# Single substitutions in a minibinder against phosphoglycolate phosphatase

The binder covered a patch of loops and helices on phosphoglycolate phosphatase from Rhodospirillales, where prolines and aliphatic side chains lay among polar and charged groups. Structures and outcomes alike came from computational prediction, not from laboratory measurement.

Target sequence: MNRVRRAAIFDLDGTLIHSLPDLTVAVNKTLADWDRAALPDTEVGPMVGDGAGTLVTRAFNARGGLPGPDVGPYLQRFLDHYEPHATDLTKPWPGVIETLEYLRSKGLILAICTNKPTKATHDILSALGLDHFFAVVVGGDDAPALKPNPAHINAVLDRLGINHEDAVMVGDSINDVLAAKGAKVPVVVLSFGYSRVPPNELGADLVVDDFTMLKRVIAG

Starting binder, 87 residues: GASPEQKERARELIVELRAEIKPLFKYIADANEETDEKADRRIARGEYDDGPGGYTREEIEQFERISEAVQILQDKYIEVSQNEALL

The two are predicted to dock like this:
Amino acid sequence: MNRVRRAAIFDLDGTLIHSLPDLTVAVNKTLADWDRAALPDTEVGPMVGDGAGTLVTRAFNARGGLPGPDVGPYLQRFLDHYEPHATDLTKPWPGVIETLEYLRSKGLILAICTNKPTKATHDILSALGLDHFFAVVVGGDDAPALKPNPAHINAVLDRLGINHEDAVMVGDSINDVLAAKGAKVPVVVLSFGYSRVPPNELGADLVVDDFTMLKRVIAG
Amino acid sequence: GASPEQKERARELIVELRAEIKPLFKYIADANEETDEKADRRIARGEYDDGPGGYTREEIEQFERISEAVQILQDKYIEVSQNEALL
């Protein structure tokens, strides 16, 4: 990162917030409804990031497969367990709030690019006191195509009125890196997220171990 | 734990999965970038579409196919992790 940026675009789960504990509780309540054994959060973490339907499918596949041919009922049960409790255990990663305050004080425009639905994202941000940081939130239901497709990041850039040269993407997974590279946006990954691909194999422009390092990396 | 035979089979599966992952990873990355570059060139020529983000229906469908391939890739990584846990 050798350029002062005008915008920083963030993934949500595994990047801004540690949401895995609440996701794991909801997954396990759903599995229990069909008499399936619980999964540890170390197994659920790699399943996160490709949407709730895929998360539920992966969880059931780890525990004997979907009970029926359509994920719909199991997805709905997961959402019923998750949405009322989405922020019971979920917290911003250490250093997130101070870093977002710093970047905004340096004049950066902040945005979110997440495969999670837009309304659910806003609800979580509001509950955690983070919603005021972000000028744009593009969830999975508001993009022309989801990460890893660059169309998701391009949708954020279009709403911000920012050229790709003036933005940086921050994420934790292969979806973030592939979307950013396709959109020609530099990408920084956090080593402590939920990536199933080892962080140093993701092909990011930089890997950082501490969220507060983004202050130097992005705004110098 | 896993028997010696289960561990041997797990090691074999990991090798097979990693051999599948590497070219798939590269194909997905190249295809994703190329599809967006082609759409960018079309838009730069003033050939806008009324679809989301100015993309054609065909471009959106191609991005969706690439996304499905990424899910397959990530499922292979999950399977690697499951077999590594047996060792």
């Amino acid at each position: 990162m050798n350029r002062v940026r005008r915008a920083a675009i963030f993934d949500l789960d595994g990047t801004l917030i540690h949401s895995l504990p609440d996701l794991t509780v909801a997954v396990n309540k759903t599995l229990a409804d069909w008499d399936r054994a619980a999964l540890p959060d170390t197994e659920v973490g790699p399943m996160v990031g490709d949407g709730a339907g895929t998360l539920v499918t992966r969880a059931f596949n780890a525990r004997g497969g979907l009970p029926g041919p359509d994920v719909g009922p199991y997805l709905q049960r997961f959402l019923d367990h998750y949405e009322p409790h989405a922020t019971d255990l979920t917290k911003p990663w250490p250093g997130v709030i101070e870093t977002l305050e710093y970047l905004r004080s340096k004049g950066l425009i902040l945005a979110i690019c997440t495969n999670k639905p837009t309304k659910a994202t806003h609800d979580i941000l509001s509950a955690l006191g983070l919603d005021h940081f972000f000028a744009v939130v593009v969830g999975g239901d508001d993009a022309p195509a989801l990460k890893p497709n660059p169309a998701h990041i391009n949708a954020v850039l279009d709403r911000l009125g920012i050229n790709h040269e003036d933005a940086v993407m921050v994420g934790d997974s292969i979806n973030d890196v592939l979307a950013a590279k396709g959109a020609k946006v530099p990408v920084v990954v956090l080593s402590f997220g939920y990536s199933r691909v080892p962080p140093n194999e993701l092909g990011a422009d930089l890997v950082v171990d501490d969220f507060t390092m983004l202050k130097r990396v992005i705004a110098g | 734990g896993a028997s010696p035979e289960q561990k041997e089979r797990a090691r074999e599966l990991i090798v097979e999965l990693r051999a599948e992952i590497k070219p798939l990873f590269k194909y997905i990355a190249d295809a994703n970038e190329e599809t967006d570059e082609k759409a960018d060139r079309r838009i730069a020529r003033g050939e806008y579409d009324d679809g989301p983000g100015g993309y054609t229906r065909e471009e959106i469908e191609q991005f969706e196919r690439i996304s499905e391939a990424v899910q397959i890739l990530q499922d292979k990584y999950i399977e690697v992790s499951q077999n590594e846990a047996l060792l």

In the starting model, two binder helices and a loop met this surface. Binder Phe25, Leu73 and Gln74 gathered around target Ile174, while binder Pro52, Tyr55, Ile60 and Phe63 lay along the target segment from Pro144 to Ala151. Each variant carried one substitution in the running best, initially the starting binder, and was ranked against it.

## 1. Phe63→Leu

Phe63→Leu, in binder helix 2, ranked lower than the starting design and was not kept. Phenylalanine had rested against target Ala145 and Asn149. The leucine variant could not be placed reliably on the target, so its contacts could not be compared, although the aromatic ring may have helped to seat the binder.

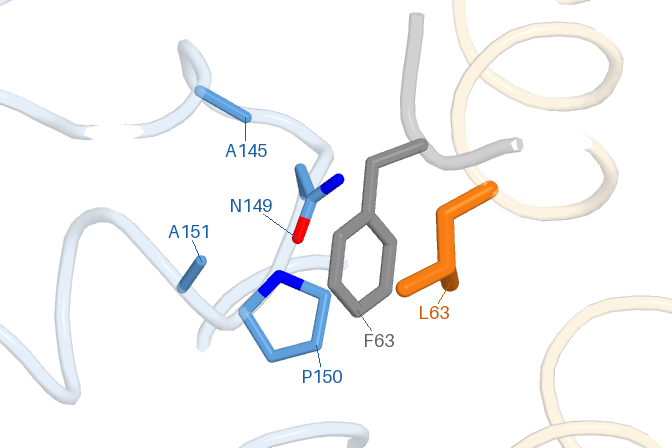
Binder Phe63→Leu, with the old side chain in gray, the new one in orange, and target Ala145, Asn149, Pro150 and Ala151 in blue. These views use one predicted model apiece and draw its polar contacts as dashes; only those that persist from model to model count as bonds in the text.

## 2. Asp36→Val

Asp36→Val, in binder helix 1, was predicted to be strongly beneficial and gave the new running best. Aspartate had touched target Pro150 and hydrogen-bonded to Asn154, whereas valine lay against target Gly182. Binder Asn32 moved from target Pro148 and Pro150 to Leu178, binder Phe25 and Ser67 gained target Val197 and Pro148, respectively, and binder Ile60 left target Pro144. These shifts suggested that a compact nonpolar residue let the binder settle into a different pose.

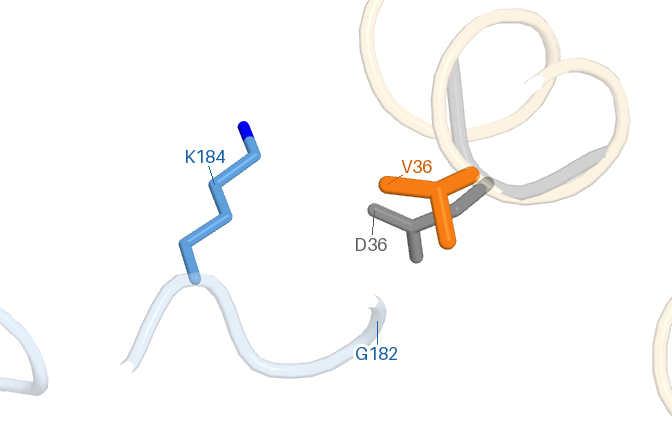
Binder Asp36→Val near target Gly182 and Lys184, with the old binder superimposed on the new pose.

## 3. Asp75→Trp

Asp75→Trp, in binder helix 2, ranked far worse, so aspartate was retained. Its salt bridge to target Arg58 gave way to an indole that only grazed target Met47, Arg58 and Ala62. Binder Gln71 also lost a backbone hydrogen bond with Arg58, and binder Ile78 lost target Met47. The bulky ring apparently offered little in exchange for the charge pair.

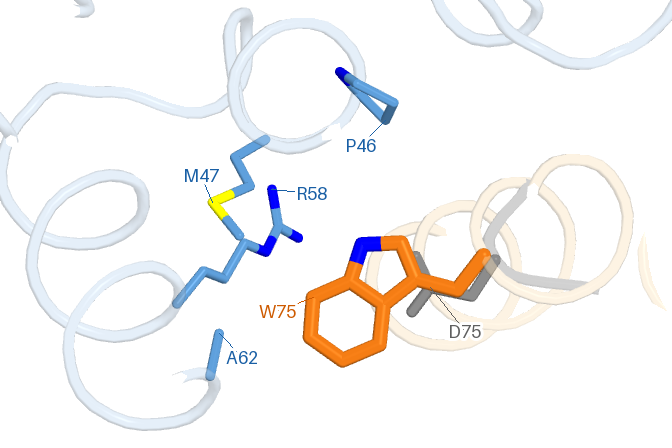
Binder Asp75→Trp near target Pro46, Met47, Arg58 and Ala62, with the old binder overlaid on the new pose.

## 4. Asp40→Gln

The helix 1 substitution Asp40→Gln was predicted to be neutral and was not carried forward. The binder's salt bridge to target Lys184 became a hydrogen bond and a packing contact with the same lysine. An uncharged polar partner therefore seemed sufficient here.

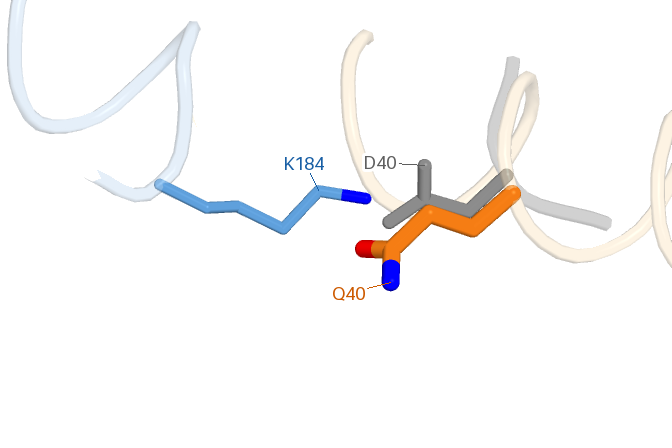
Binder Asp40→Gln beside target Lys184.

## 5. Ile78→Leu

Ile78→Leu, in binder helix 2, left the ranking essentially unchanged and was not adopted. Isoleucine had packed against target Pro46, Met47 and Arg58, while leucine only brushed target Arg196. That the packing could be lost so cheaply suggested that it had contributed little.

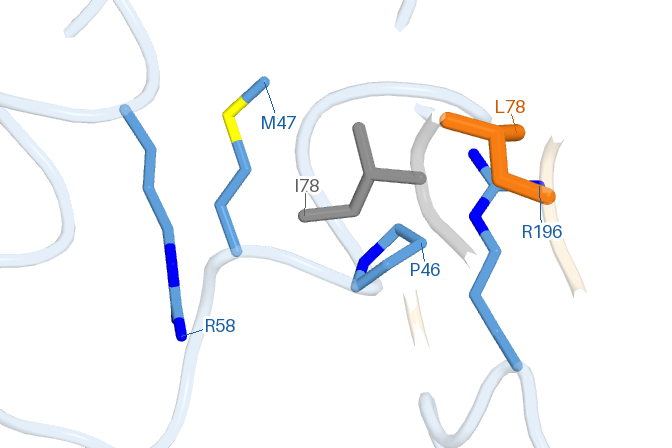
Binder Ile78→Leu with target Pro46, Met47, Arg58 and Arg196.

## 6. Ile78→Tyr

At the same position, Ile78→Tyr ranked higher and joined Val36 in the running best. Tyrosine kept the contacts with target Pro46, Met47 and Arg58 and also reached Arg196. Binder Gln71 exchanged its backbone hydrogen bond with Arg58 for a hydrogen bond to target Thr54, and binder Gln74 gained contact with target Asp50. The long, flat ring, well suited to lying against arginine, may have spanned a gap that neither aliphatic residue could.

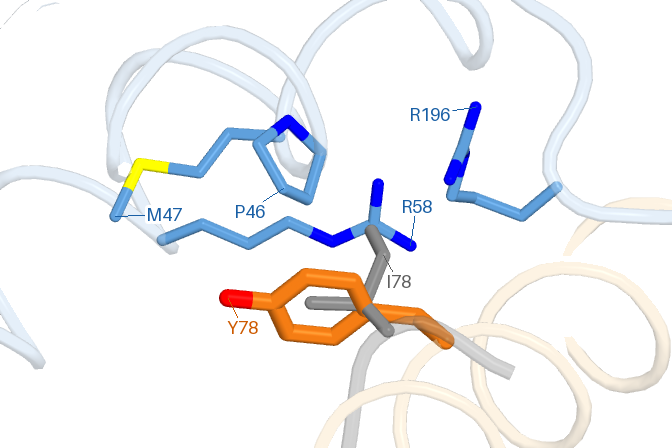
Binder Ile78→Tyr with target Pro46, Met47, Arg58 and Arg196.

## 7. Ile66→Leu

Ile66→Leu, in binder helix 2, was predicted to be strongly deleterious and was discarded. Neither side chain made persistent contact with the target, so the contacts did not explain the result. Moving the side-chain branch might have disturbed packing within the binder.

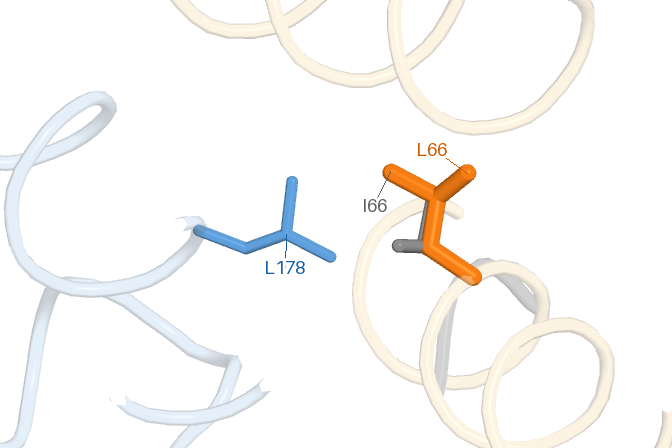
Binder Ile66→Leu shown with target Leu178.

## 8. Ile60→Asn

The variant with Ile60→Asn, in binder helix 2, ranked better and became the running best, retaining Val36 and Tyr78. Isoleucine had only skimmed target Asn149, whereas asparagine formed a hydrogen bond to it. Binder Tyr55 gained target Pro150, and binder Val70 gained target Ile174. Meanwhile, binder Gln71, Gln74 and Tyr78 lost their respective contacts with target Thr54, Asp50 and Arg58. Pairing amide with amide, together with the added nonpolar packing, plausibly outweighed these losses.

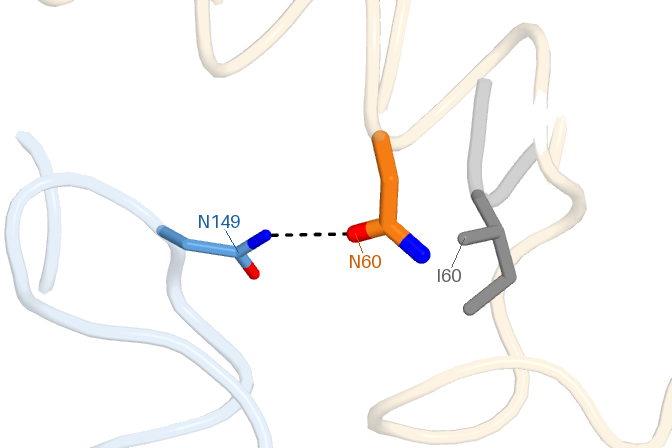
Binder Ile60→Asn beside target Asn149.

## 9. Val36→Leu

Val36→Leu, in binder helix 1, ranked lower, and valine stayed. Both residues lay against target Gly182, but with leucine the salt bridge from binder Arg18 to target Glu201 disappeared. So did the contact of binder Phe25 with target Leu202 and the hydrogen bond from binder Asn32 to the backbone of target Leu178. Glycine permits a close approach, and the longer side chain may have displaced the helix.

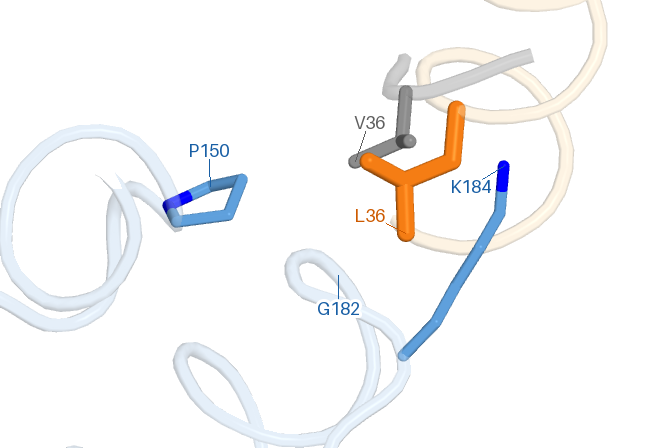
Binder Val36→Leu near target Pro150, Gly182 and Lys184.

## 10. Leu73→Asp

A deleterious effect was predicted for Leu73→Asp, in binder helix 2, and it was not kept. Both side chains made only glancing contact with target Ile174 and Val197, but the variant lost the salt bridge between binder Arg18 and target Glu201. A carboxylate, which is costly to shield from water, probably suited this nonpolar neighborhood poorly.

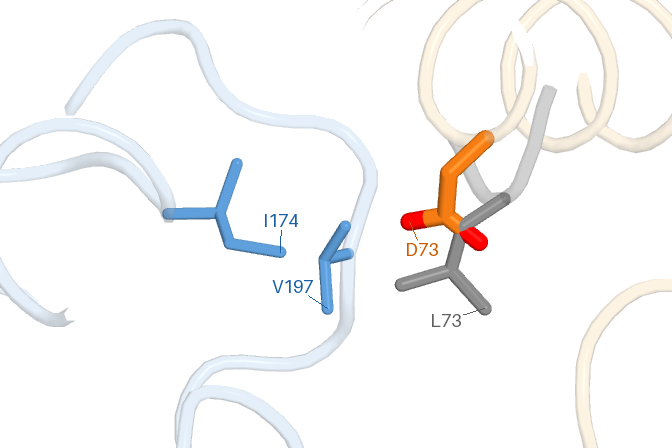
Binder Leu73→Asp near target Ile174 and Val197.

## 11. Leu73→Glu

Leu73→Glu also ranked worse, leaving leucine in the binder. Glutamate did not maintain even the light contact that leucine had made with target Ile174 and Val197. Because acids of both lengths were unfavorable, charge or lost hydrophobicity seemed a likelier cause than reach.

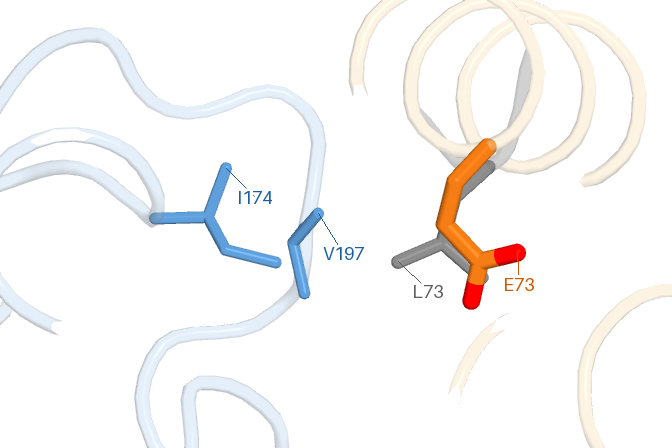
Binder Leu73→Glu near target Ile174 and Val197.

## 12. Gln71→Ser

Gln71→Ser, in binder helix 2, ranked about level with the running best and was not adopted. Glutamine had been in marginal contact with target Asp50 and Arg58, and serine formed a hydrogen bond to Arg58. Such a bond often merely replaces one to water, which could explain the lack of benefit.

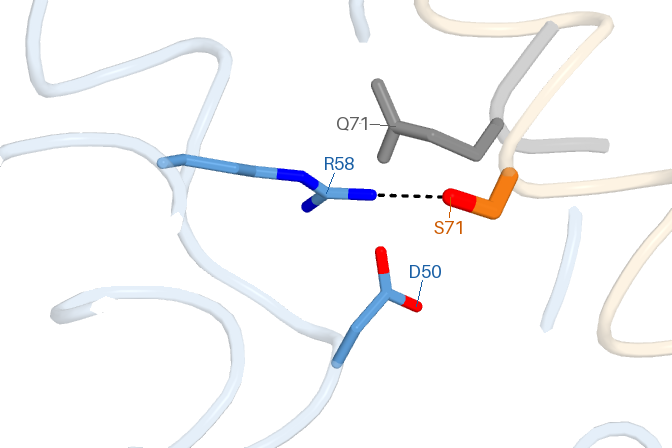
Binder Gln71→Ser with target Asp50 and Arg58.

## 13. Phe63→Ser

With Phe63→Ser in helix 2, the binder ranked far lower, and phenylalanine was retained. The ring had covered target Asn149 and Pro150, whereas serine offered only a hydrogen bond to Asn149. Binder Arg18, Phe25 and Tyr55 also parted from target Glu201, Leu202 and Ala151, respectively. Together with the leucine variant, this suggested that the position called for a broad aromatic surface.

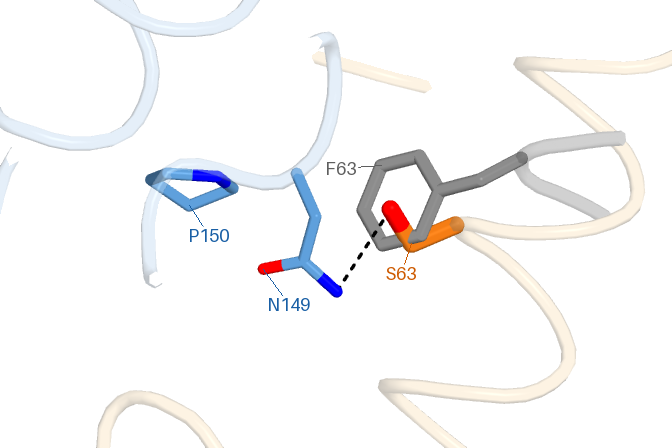
Binder Phe63→Ser beside target Asn149 and Pro150.

## 14. Tyr55→Thr

Tyr55→Thr, in the binder loop, was predicted to be highly deleterious and was dropped. Tyrosine had lain across target Pro150 and Ala151, but threonine scarcely reached Asn149 and Ala151. In helix 1, binder Arg18 and Phe25 lost target Glu201 and Leu202, and binder Asn32 lost its hydrogen bond to the backbone of target Leu178. The ring may thus have steadied the pose well beyond its own contacts.

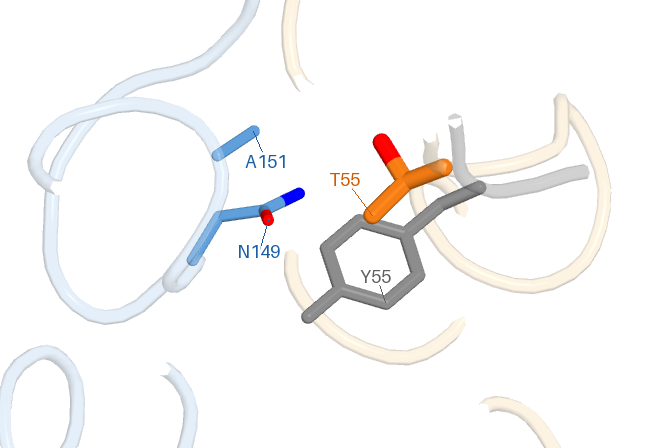
Binder Tyr55→Thr near target Asn149 and Ala151, with the old binder superimposed on the new pose.

## 15. Asp40→Trp

Asp40→Trp, in binder helix 1, ranked worse and was not carried forward. Tryptophan packed against target His164 and Lys184, and binder Glu37 took over the salt bridge to that lysine. Binder Tyr55 gained a hydrogen bond to target Asn154, but binder Arg18, Phe25 and Val70 lost target Glu201, Leu202 and Ile174, respectively. Since uncharged glutamine had been tolerated, bulk was a more likely cause than the missing charge.

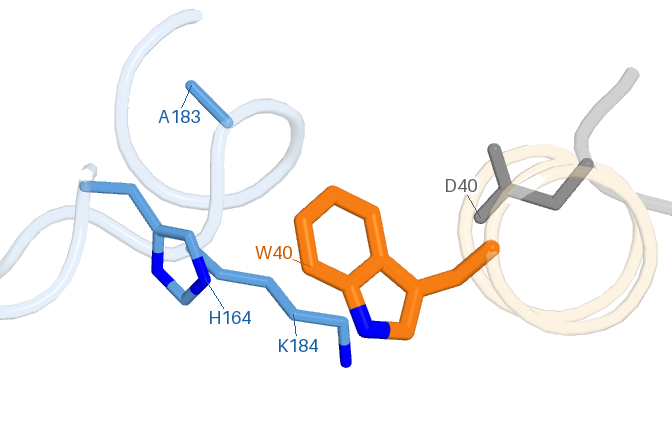
Binder Asp40→Trp with target His164, Ala183 and Lys184.

## 16. Gly53→Tyr

The binder loop substitution Gly53→Tyr ranked much lower and was rejected. Glycine had sat at the fringe of target Pro144 and Ala151, whereas tyrosine packed against target Asn154, Ala155 and Asp158. The added contacts did not account for the decline. The loop may have depended on the small size or backbone freedom of glycine.

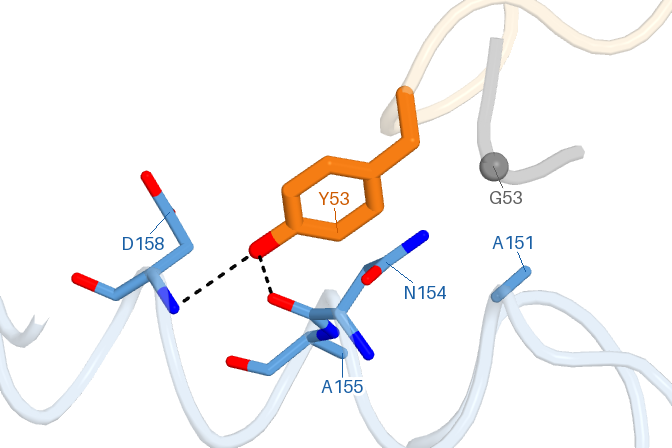
Binder Gly53→Tyr near target Ala151, Asn154, Ala155 and Asp158, with the old binder overlaid on the new pose.

## 17. Val70→Met

Val70→Met, in binder helix 2, was predicted to be neutral, so valine remained. Valine had contacted target Ile174, and methionine additionally reached Pro148, Asn175 and Leu178. Binder Asn32, however, lost its packing against Leu178, so the longer side chain may have redistributed contact without a net gain.

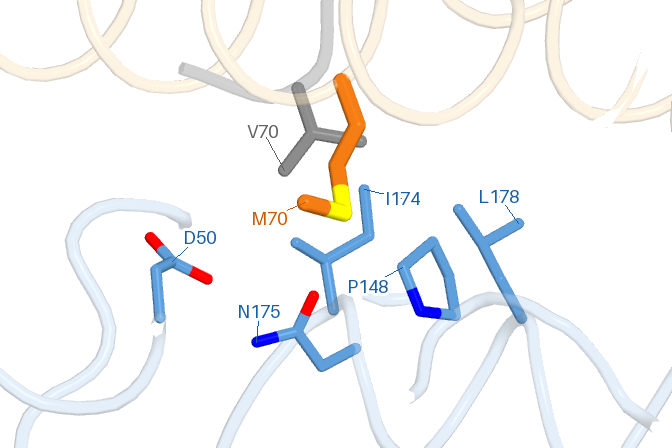
Binder Val70→Met with target Asp50, Pro148, Ile174, Asn175 and Leu178.

## Final design and target preferences

The best design overall was variant 8, which combined Asp36→Val, Ile78→Tyr and Ile60→Asn. It ranked far higher than the starting binder, and its interface was predicted with confidence.

Final sequence: GASPEQKERARELIVELRAEIKPLFKYIADANEETVEKADRRIARGEYDDGPGGYTREENEQFERISEAVQILQDKYYEVSQNEALL

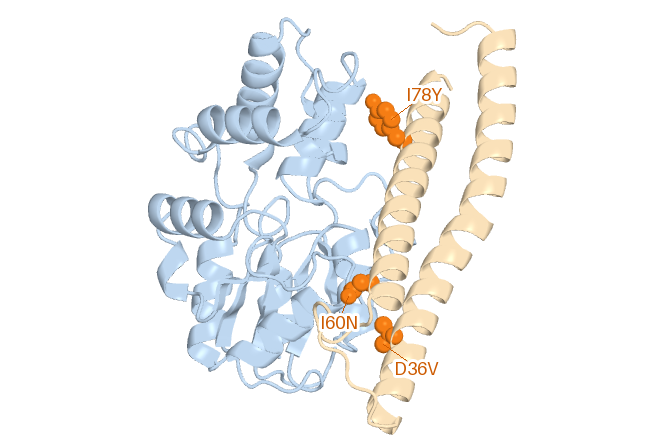
The whole final complex, with the target in pale blue, the binder in pale orange, and the substituted binder side chains Val36, Asn60 and Tyr78 as orange spheres.

Along target Asn149 to Ala151, the predictions favored aromatic rings at binder positions 55 and 63 and a hydrogen-bonding amide at 60. They preferred compact, nonpolar valine at binder position 36, against target Gly182, and tyrosine at 78, near target Arg196. Aspartate or glutamine served at binder position 40, opposite target Lys184. Around target Ile174, the binder presented nonpolar Phe25, Val70 and Leu73, with methionine tolerated at 70. Binder Arg18, Phe25, Asn32 and Tyr77 also carried the modelled interface, around target Leu178 and Glu201, but were never varied themselves.

The predictions disfavored replacing the rings at binder positions 55 and 63 with smaller side chains, as well as acids at 73, aspartate or leucine at 36, leucine in place of Ile66, and bulky aromatics at 40, 53 and 75. Overall, they favored side chains matched in size and polarity to their part of the target over those that simply touched more of it.